Fitting a minibinder to a Methanothrix oxidoreductase

How can two helices cover a surface that mixes oily side chains with polar groups and exposed backbone? Burying hydrocarbon is favorable when the shapes match, while burying a polar group costs it its hydrogen bonds to water. This is the problem posed by a site on a nitroreductase family deazaflavin-dependent oxidoreductase from Methanothrix.

The target sequence: MPAFQRNLGKYISNPIIGNIMVIKTRGRKTGKTRFTPVYHALIGESIYCYQGKHLKGQWYLNVLANPDVEVLLPSGTLKGIAEEVSDPKEAAYAIRQILKSSGVWAFLYGFNPFTIEDAVLEKKVQKMPVIRIKRAIK

The starting 64-residue minibinder: SKEEIEQRIIVPLSELNKPMKELKKMMDNPDDSDLEEIKKVLSKIYAYGSEINSLIKKLKELNQ

The two are predicted to dock like this:
């Protein structure tokens, strides 16, 4: 985990860029390898990311069908197990942390992630799919 | 000086416009991008972002 955490520290500490990583998934119908840049945040030992659109996209559906994923960072790759976040409070908290670390992209959603109240945030993001990724144990 | 640092931020900030638009396309249409193209765009964004962040830190030091 040290390399994984070390590289996330770089991205987390740069407020201009935001925290972007590449997730490697398998196509659920084709079996083909797919690569998608996603915004993310490290919360505890888990990586959280969400679908950039308000609708479930192909990478998200692929993750649900095959939760064994890889996170690609400049220093290397890490294997993880992905789960959908079903608790709306956990999902909203994750989205807040991701947006607070997304640089200029944070304001594309029409609210301030630093000041919006929890209950209002939960309502605005209840349709945004969120994924939690934990390191796969070898 | 403060003005010199602010002027140095303008170029890397303007250079982010194109690669950030390209990144948004990759996020919206993931099936059209390969890994090497993604790495290339992220490297540009990271390089310019790191330069800007360094200059902002210098501005904060000068405001003390």

All structures and effects on binding here are computed from a model of the interface rather than measured. Each mutant makes substitutions in the running best binder and is compared with it.

What does Leu23Phe + Leu35Lys + Ile56Met do to the starting design?

Prediction: It underperforms in silico. Binder Leu23 and Leu35 originally rest on target Pro37 and Phe35, respectively. Extra bulk and charge may suit these nonpolar partners poorly, but the mutant cannot be placed reliably.

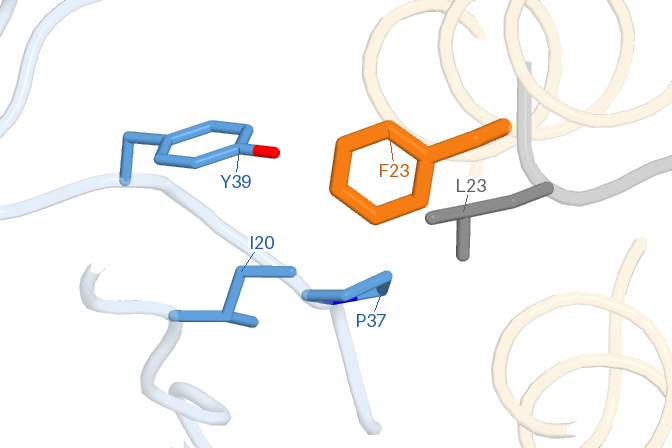
Leu23Phe, with the old side chain gray, the new one orange, and target Ile20, Pro37 and Tyr39 blue. Here and below, any dashes link polar atoms that lie close in one sampled model; some don't hold up in repeat predictions, and the text doesn't count them.

How does Leu35Met + Ile38Met fare?

Prediction: Predicted affinity is lower. Both original residues contact target Phe35, and binder Ile38 also meets target Pro37. The new binding geometry is uncertain, but since methionine is also nonpolar, the loss suggests that branched shape matters here.

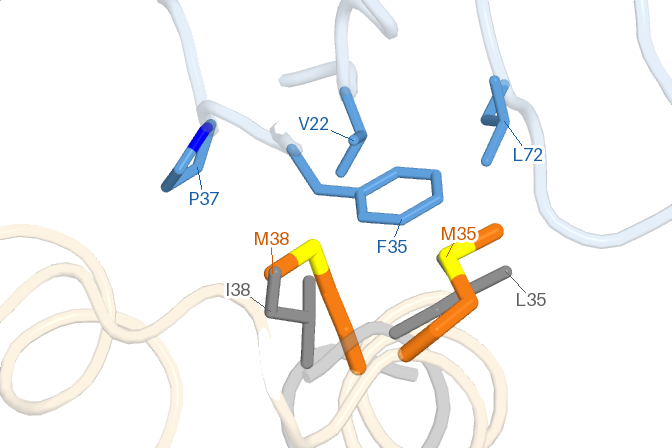
Leu35Met and Ile38Met beside target Val22, Phe35, Pro37 and Leu72.

What follows from Asp28Phe + Asn53His?

Prediction: The mutant outperforms the start in silico and becomes the running best. Binder His53 settles against target Pro15, which asparagine only grazed, while position 28 trades contact with target Lys53 for a brush with target Gln51. Binder Leu16 also gains target Ile17. Rings often sit well against proline, although neither substitution is tested alone.

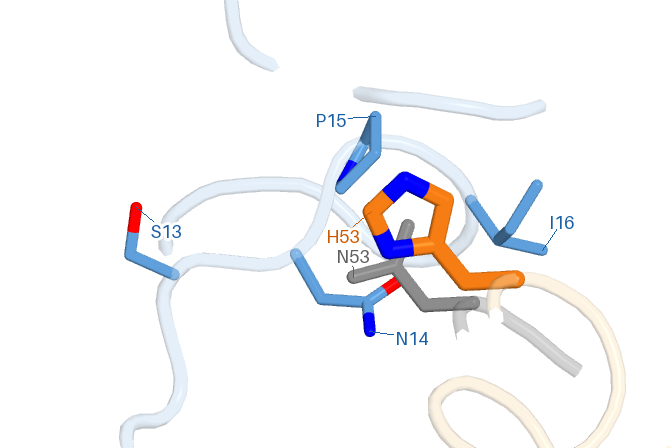
Asn53His near target Ser13, Asn14, Pro15 and Ile16.

What happens with Ile38Val + Leu42Phe + Gly49Leu?

Prediction: The predicted effect is strongly negative. In the running best, Ile38 meets target Phe35 and Pro37, Leu42 meets target Ile20, and Gly49 lies close to the target's Asn14 loop. No dependable complex emerges, perhaps because the larger residues at 42 and 49 crowd the interface.

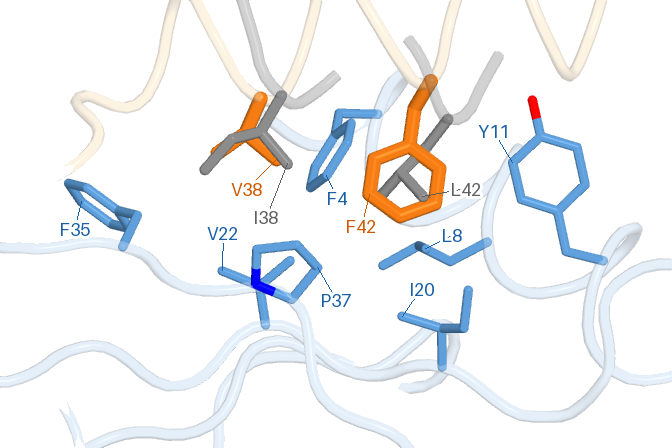
Leu42Phe and Ile38Val amid target Leu8, Ile20, Phe35 and Pro37.

And with Ile38Arg + Leu42Trp + Ser43Leu?

Prediction: This set is expected to reduce affinity greatly. Arginine brings charge to the spot facing target Phe35 and Pro37, and tryptophan brings bulk to the one facing target Ile20. Either could spoil the fit, though the mutant's placement is unresolved.

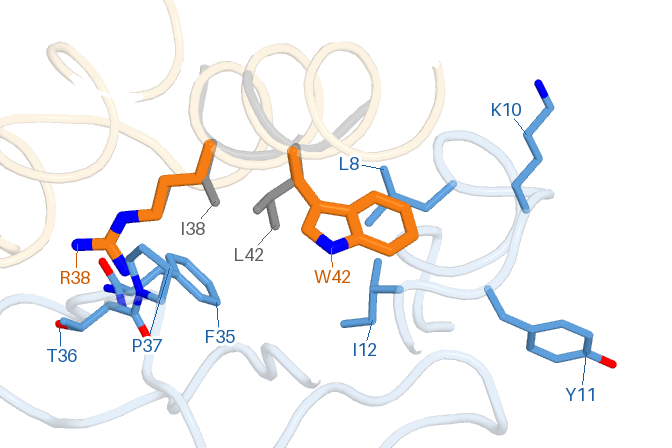
Leu42Trp and Ile38Arg, overlaid on the earlier pose, with target Leu8, Tyr11, Phe35 and Pro37.

How does Glu15Lys + Lys24Phe + Ser50Asn compare?

Prediction: Predicted affinity is higher, and all three are carried forward. Binder Phe24 lies against target Trp105, and binder Asn50 hydrogen-bonds to target Asn14, where the old residues made only glancing contact. Pairing ring with ring and amide with amide plausibly explains the gain. Position 15 stays off the interface.

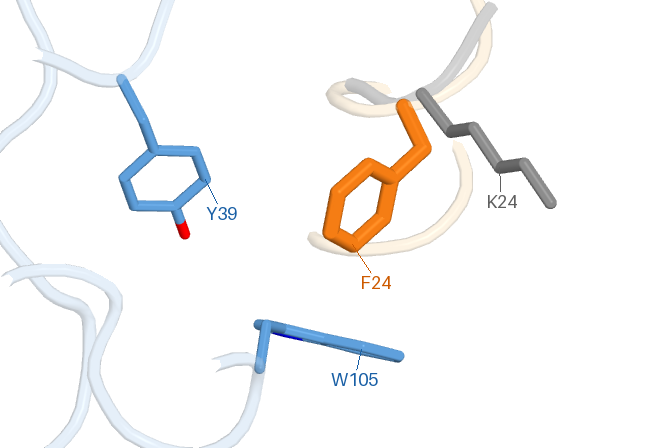
Lys24Phe alongside target Tyr39 and Trp105.

What comes of Phe28Leu + Asn50Leu + Ile52Phe?

Prediction: It underperforms by a wide margin in silico. Leucine cannot make the side-chain hydrogen bond to target Asn14, and the contacts of binder Phe28 and Ile52, with target His54 and Ile16 respectively, are also at stake. With no trustworthy structure, the cause stays open.

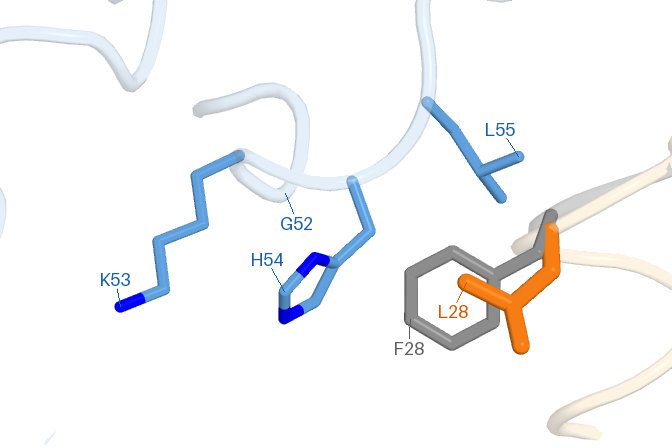
Phe28Leu near target Gly52, Lys53, His54 and Leu55.

What is the effect of Asn29Glu + Lys39Leu + Ile45Ala?

Prediction: The predicted effect is positive, giving a new running best. Positions 29 and 39 have no lasting target contact, and Ala45 only skims target Ile17, which isoleucine pressed against. However, binder Met20 now reaches that same Ile17, and binder Phe24 adds target Leu108. The smaller residue may let its neighbors settle closer.

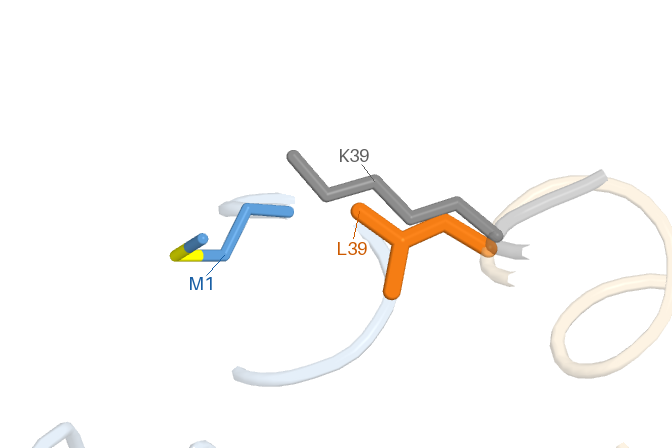
Lys39Leu with target Met1.

Where does Leu23Ile + Leu42Val + Tyr46Trp lead?

Prediction: Predicted affinity is much lower. Position 23 shifts from target Pro37 to Ile20, and position 42 from target Ile20 to Ile12. Binder Tyr46 hydrogen-bonded to the target backbone at Gly18 and Ile20, whereas tryptophan bonds at Lys10 and Ser13. Binder Leu16 and Met27 also lose contacts, suggesting that the whole interface slips.

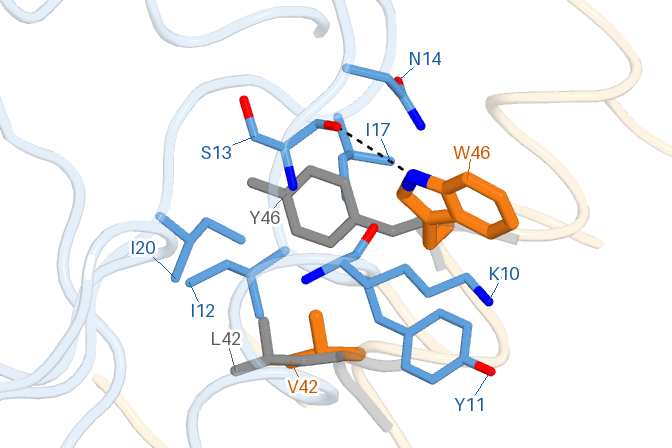
Tyr46Trp and Leu42Val among target Lys10, Ile12, Ser13 and Ile20.

What about Leu16His + His53Tyr?

Prediction: The pair is predicted to be very harmful. Binder Tyr53 keeps the contact with target Pro15, but the more polar His16 gives up leucine's hold on target Ile17, and binder Met27 leaves target Ile20. Lost hydrophobic contact is a likely cause.

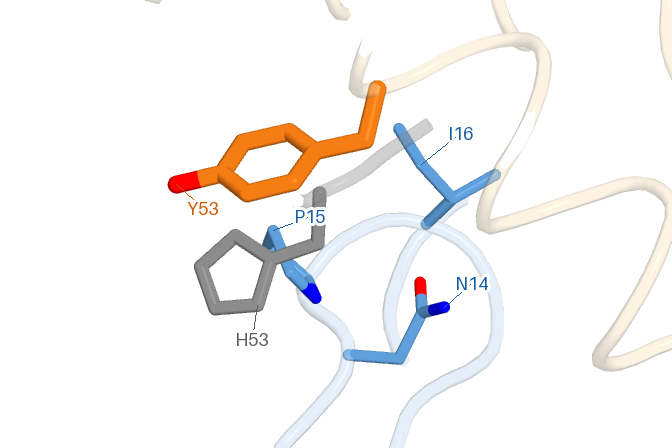
His53Tyr beside target Asn14, Pro15 and Ile16.

How does the binder respond to Lys40Arg + Tyr46Ser + Ala47Gly?

Prediction: The set is predicted to be harmless, without a gain, so the running best stays. Binder Ser46 replaces tyrosine's extensive contacts with a hydrogen bond to the backbone of target Ile12, while positions 40 and 47 remain unengaged. The contacts do not explain why losing the ring costs so little.

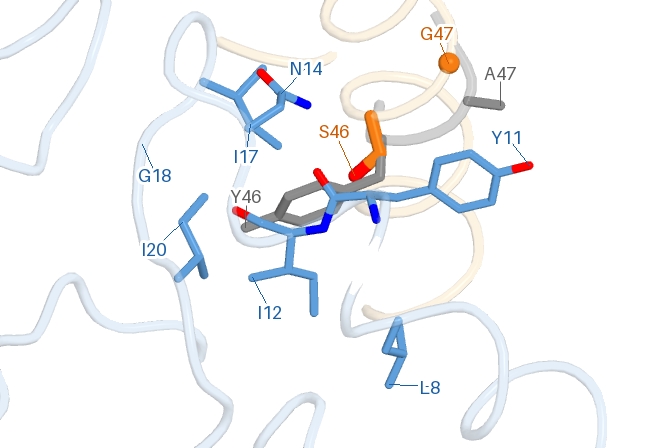
Tyr46Ser and Ala47Gly with target Leu8, Ile12, Asn14, Gly18 and Ile20.

What does Met27Leu + Phe28Arg + Ala45Ile bring?

Prediction: It is expected to reduce affinity sharply. Binder Met27 spanned target Ile20, Pro37 and Tyr39, whereas leucine reaches only target Pro37 and Val38. Binder Arg28 loses the ring's contact with target Leu55. Restored Ile45 regains target Ile17 as binder Met20 loses it, hinting that the two compete for space.

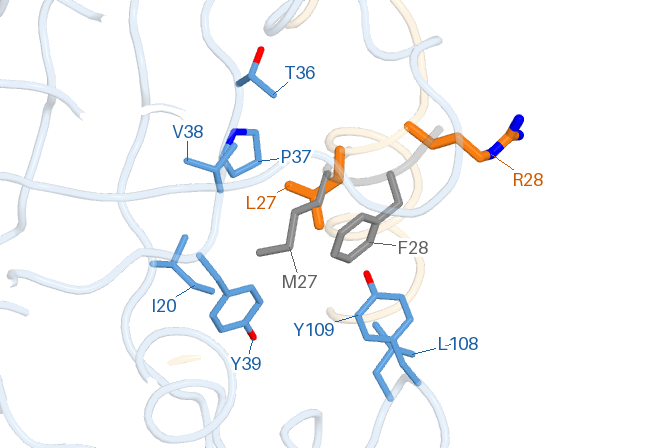
Met27Leu and Phe28Arg near target Ile20, Pro37, Val38 and Tyr39.

What should we expect of Glu6Lys + Phe28Tyr + Ser43Ala?

Prediction: Predicted affinity is about the same, and the mutant is not kept. Binder Tyr28 exchanges target Leu55 for light contacts that include target Gly52 and Tyr109. Positions 6 and 43 have no regular partner. Position 28 seems to accept either ring.

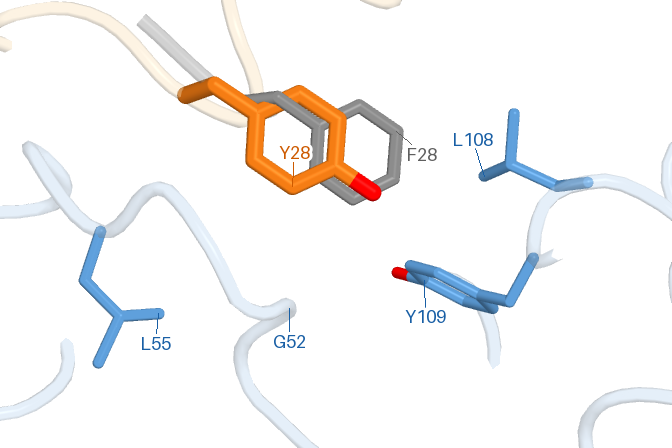
Phe28Tyr among target Gly52, Leu55, Leu108 and Tyr109.

How does Leu23Phe + Ser43Pro + Tyr46Val turn out?

Prediction: It underperforms severely in silico. The residue facing target Pro37 grows, tyrosine's hydrogen-bonding group disappears, and proline enters the binder's second helix. The complex cannot be modelled with confidence, but proline lacks the backbone hydrogen that a helix relies on and may distort it.

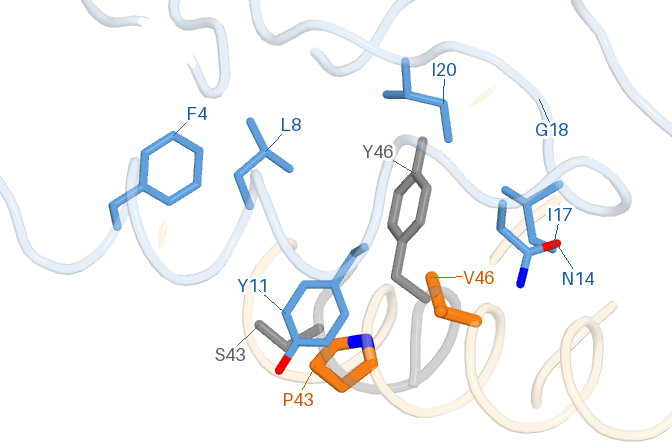
Tyr46Val and Ser43Pro with target Phe4, Leu8, Asn14 and Ile20.

What results from Leu23Asn + Met27Asn + Phe28Tyr?

Prediction: The predicted effect is large and negative. No clear binding arrangement is found. Since Tyr28 was tolerated earlier, suspicion falls on the asparagines, which put polar amides where hydrophobic side chains covered target Pro37 and its neighbors.

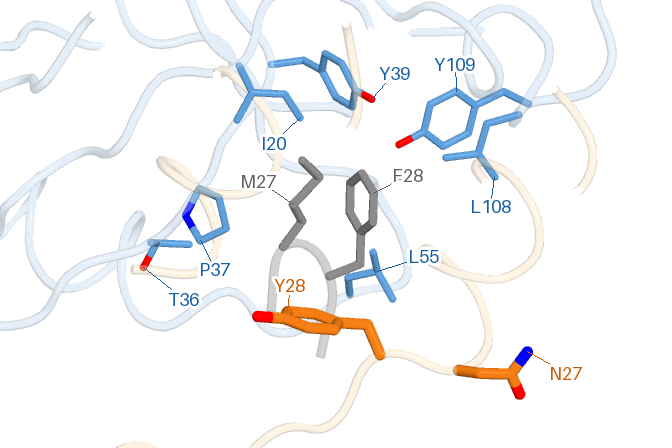
Met27Asn and Phe28Tyr, superposed on the earlier pose, with target Ile20, Pro37, Tyr39 and Leu55.

And from Met27His + Leu42Val + Ala45Glu?

Prediction: Predicted affinity is far lower. Binder Met27 and Leu42 both contacted target Ile20, and glutamate introduces a charge where alanine bordered target Ile17. Poorer coverage of these isoleucines is a reasonable guess, as the mutant's position is uncertain.

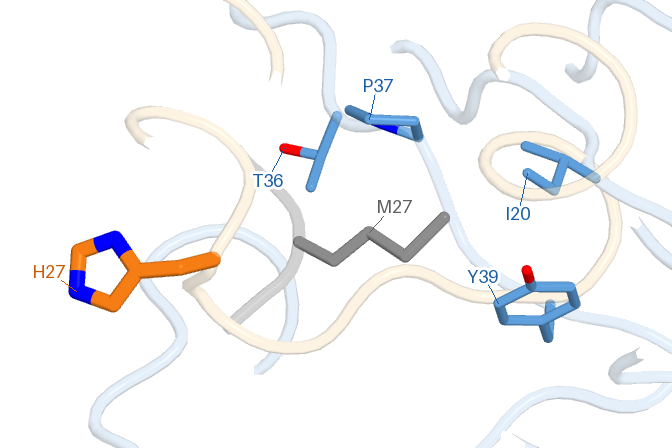
Met27His, placed on the earlier pose, with target Ile20, Thr36, Pro37 and Tyr39.

What does Val11Ala + Pro30Gly + Asp31Glu do?

Prediction: It is expected to enhance affinity and becomes the running best. Binder Pro30 only brushed target Lys56, but Gly30 makes a backbone hydrogen bond to target Arg34. Binder Glu31 lightly touches that arginine, and the unchanged binder Asp32 gains a salt bridge to it. Position 11 stays clear of the target. A more flexible loop may allow these polar pairings.

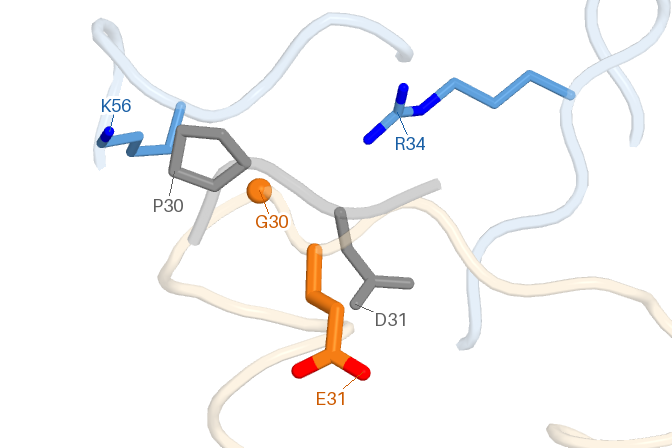
Pro30Gly and Asp31Glu beside target Arg34 and Lys56.

How does Leu13Lys + Lys40Arg + Ile56Arg perform?

Prediction: The predicted effect is roughly neutral, so nothing is carried forward. Binder Arg56 leans on target Ile16, which isoleucine scarcely reached, while positions 13 and 40 find no partner. An added contact need not raise predicted affinity.

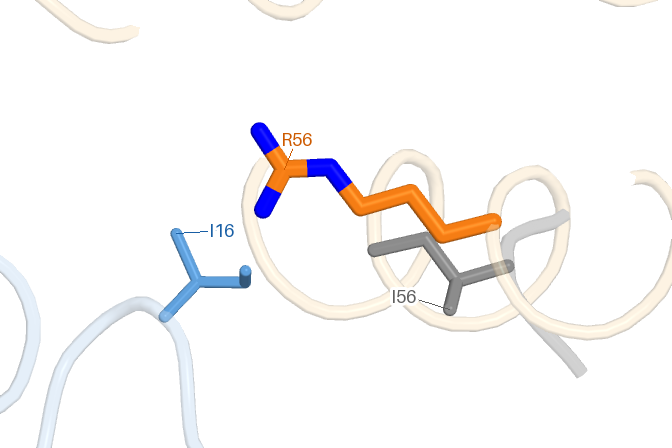
Ile56Arg next to target Ile16.

What is the outcome of Phe24Met + Ile38Val + Ile52Ala?

Prediction: The combination is predicted to be very harmful. Binder Met24 keeps target Trp105 but loses Leu108, and binder Ala52 hardly reaches target Ile16. Binder Val38 retains its partners, yet binder Leu42 and Tyr46 part from target Leu8. Several small losses may add up.

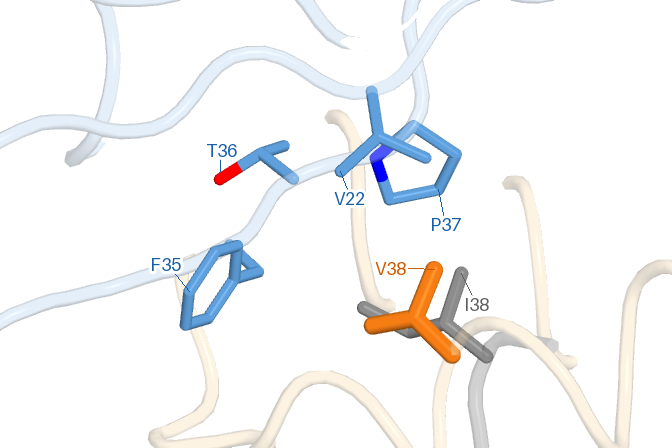
Ile38Val with target Val22, Phe35, Thr36 and Pro37.

The overall best is the design reached with Val11Ala + Pro30Gly + Asp31Glu, which also carries Glu15Lys + Lys24Phe + Asp28Phe + Asn29Glu + Lys39Leu + Ile45Ala + Ser50Asn + Asn53His. It far outperforms the start in silico, and its interface is confidently modelled.

Its sequence: SKEEIEQRIIAPLSKLNKPMKELFKMMFEGEDSDLEEILKVLSKAYAYGNEIHSLIKKLKELNQ

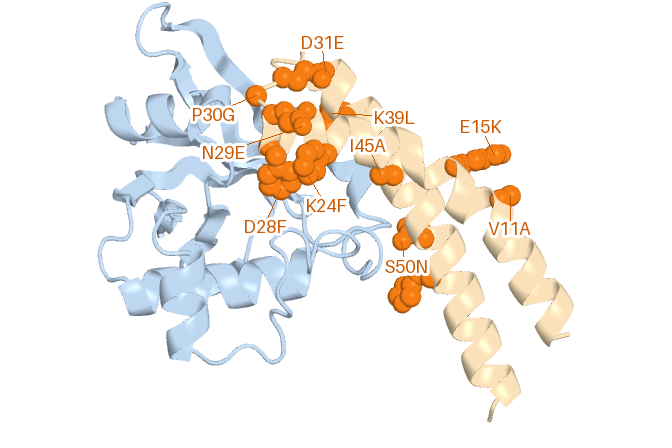
The final complex, with the target pale blue, the binder pale orange, and side chains that differ from the start as orange spheres.

What does this target want from a binder? The predictions favor a closely fitted hydrophobic center: binder Leu23, Met27, Leu35 and Ile38 over the target strand bearing Phe35, Pro37 and Tyr39, binder Leu42 on target Leu8 and Ile20, and binder Ile52 on target Ile16. Around target Ile17, they favor binder Leu16 and Met20 with a small residue at 45.

Beyond that center, they favor rings at binder positions 24 and 53, facing target Trp105 and Pro15, and another at 28. The preferred polar partners are binder Asn50 for target Asn14 and a flexible, acidic loop at 30 to 32 for target Arg34. Binder Tyr46, despite its broad contacts, appears replaceable by serine. Because substitutions came in groups, each preference is an inference. The predictions argue against polar groups or extra bulk in the center, trimming several fitted side chains at once, and proline within the second helix.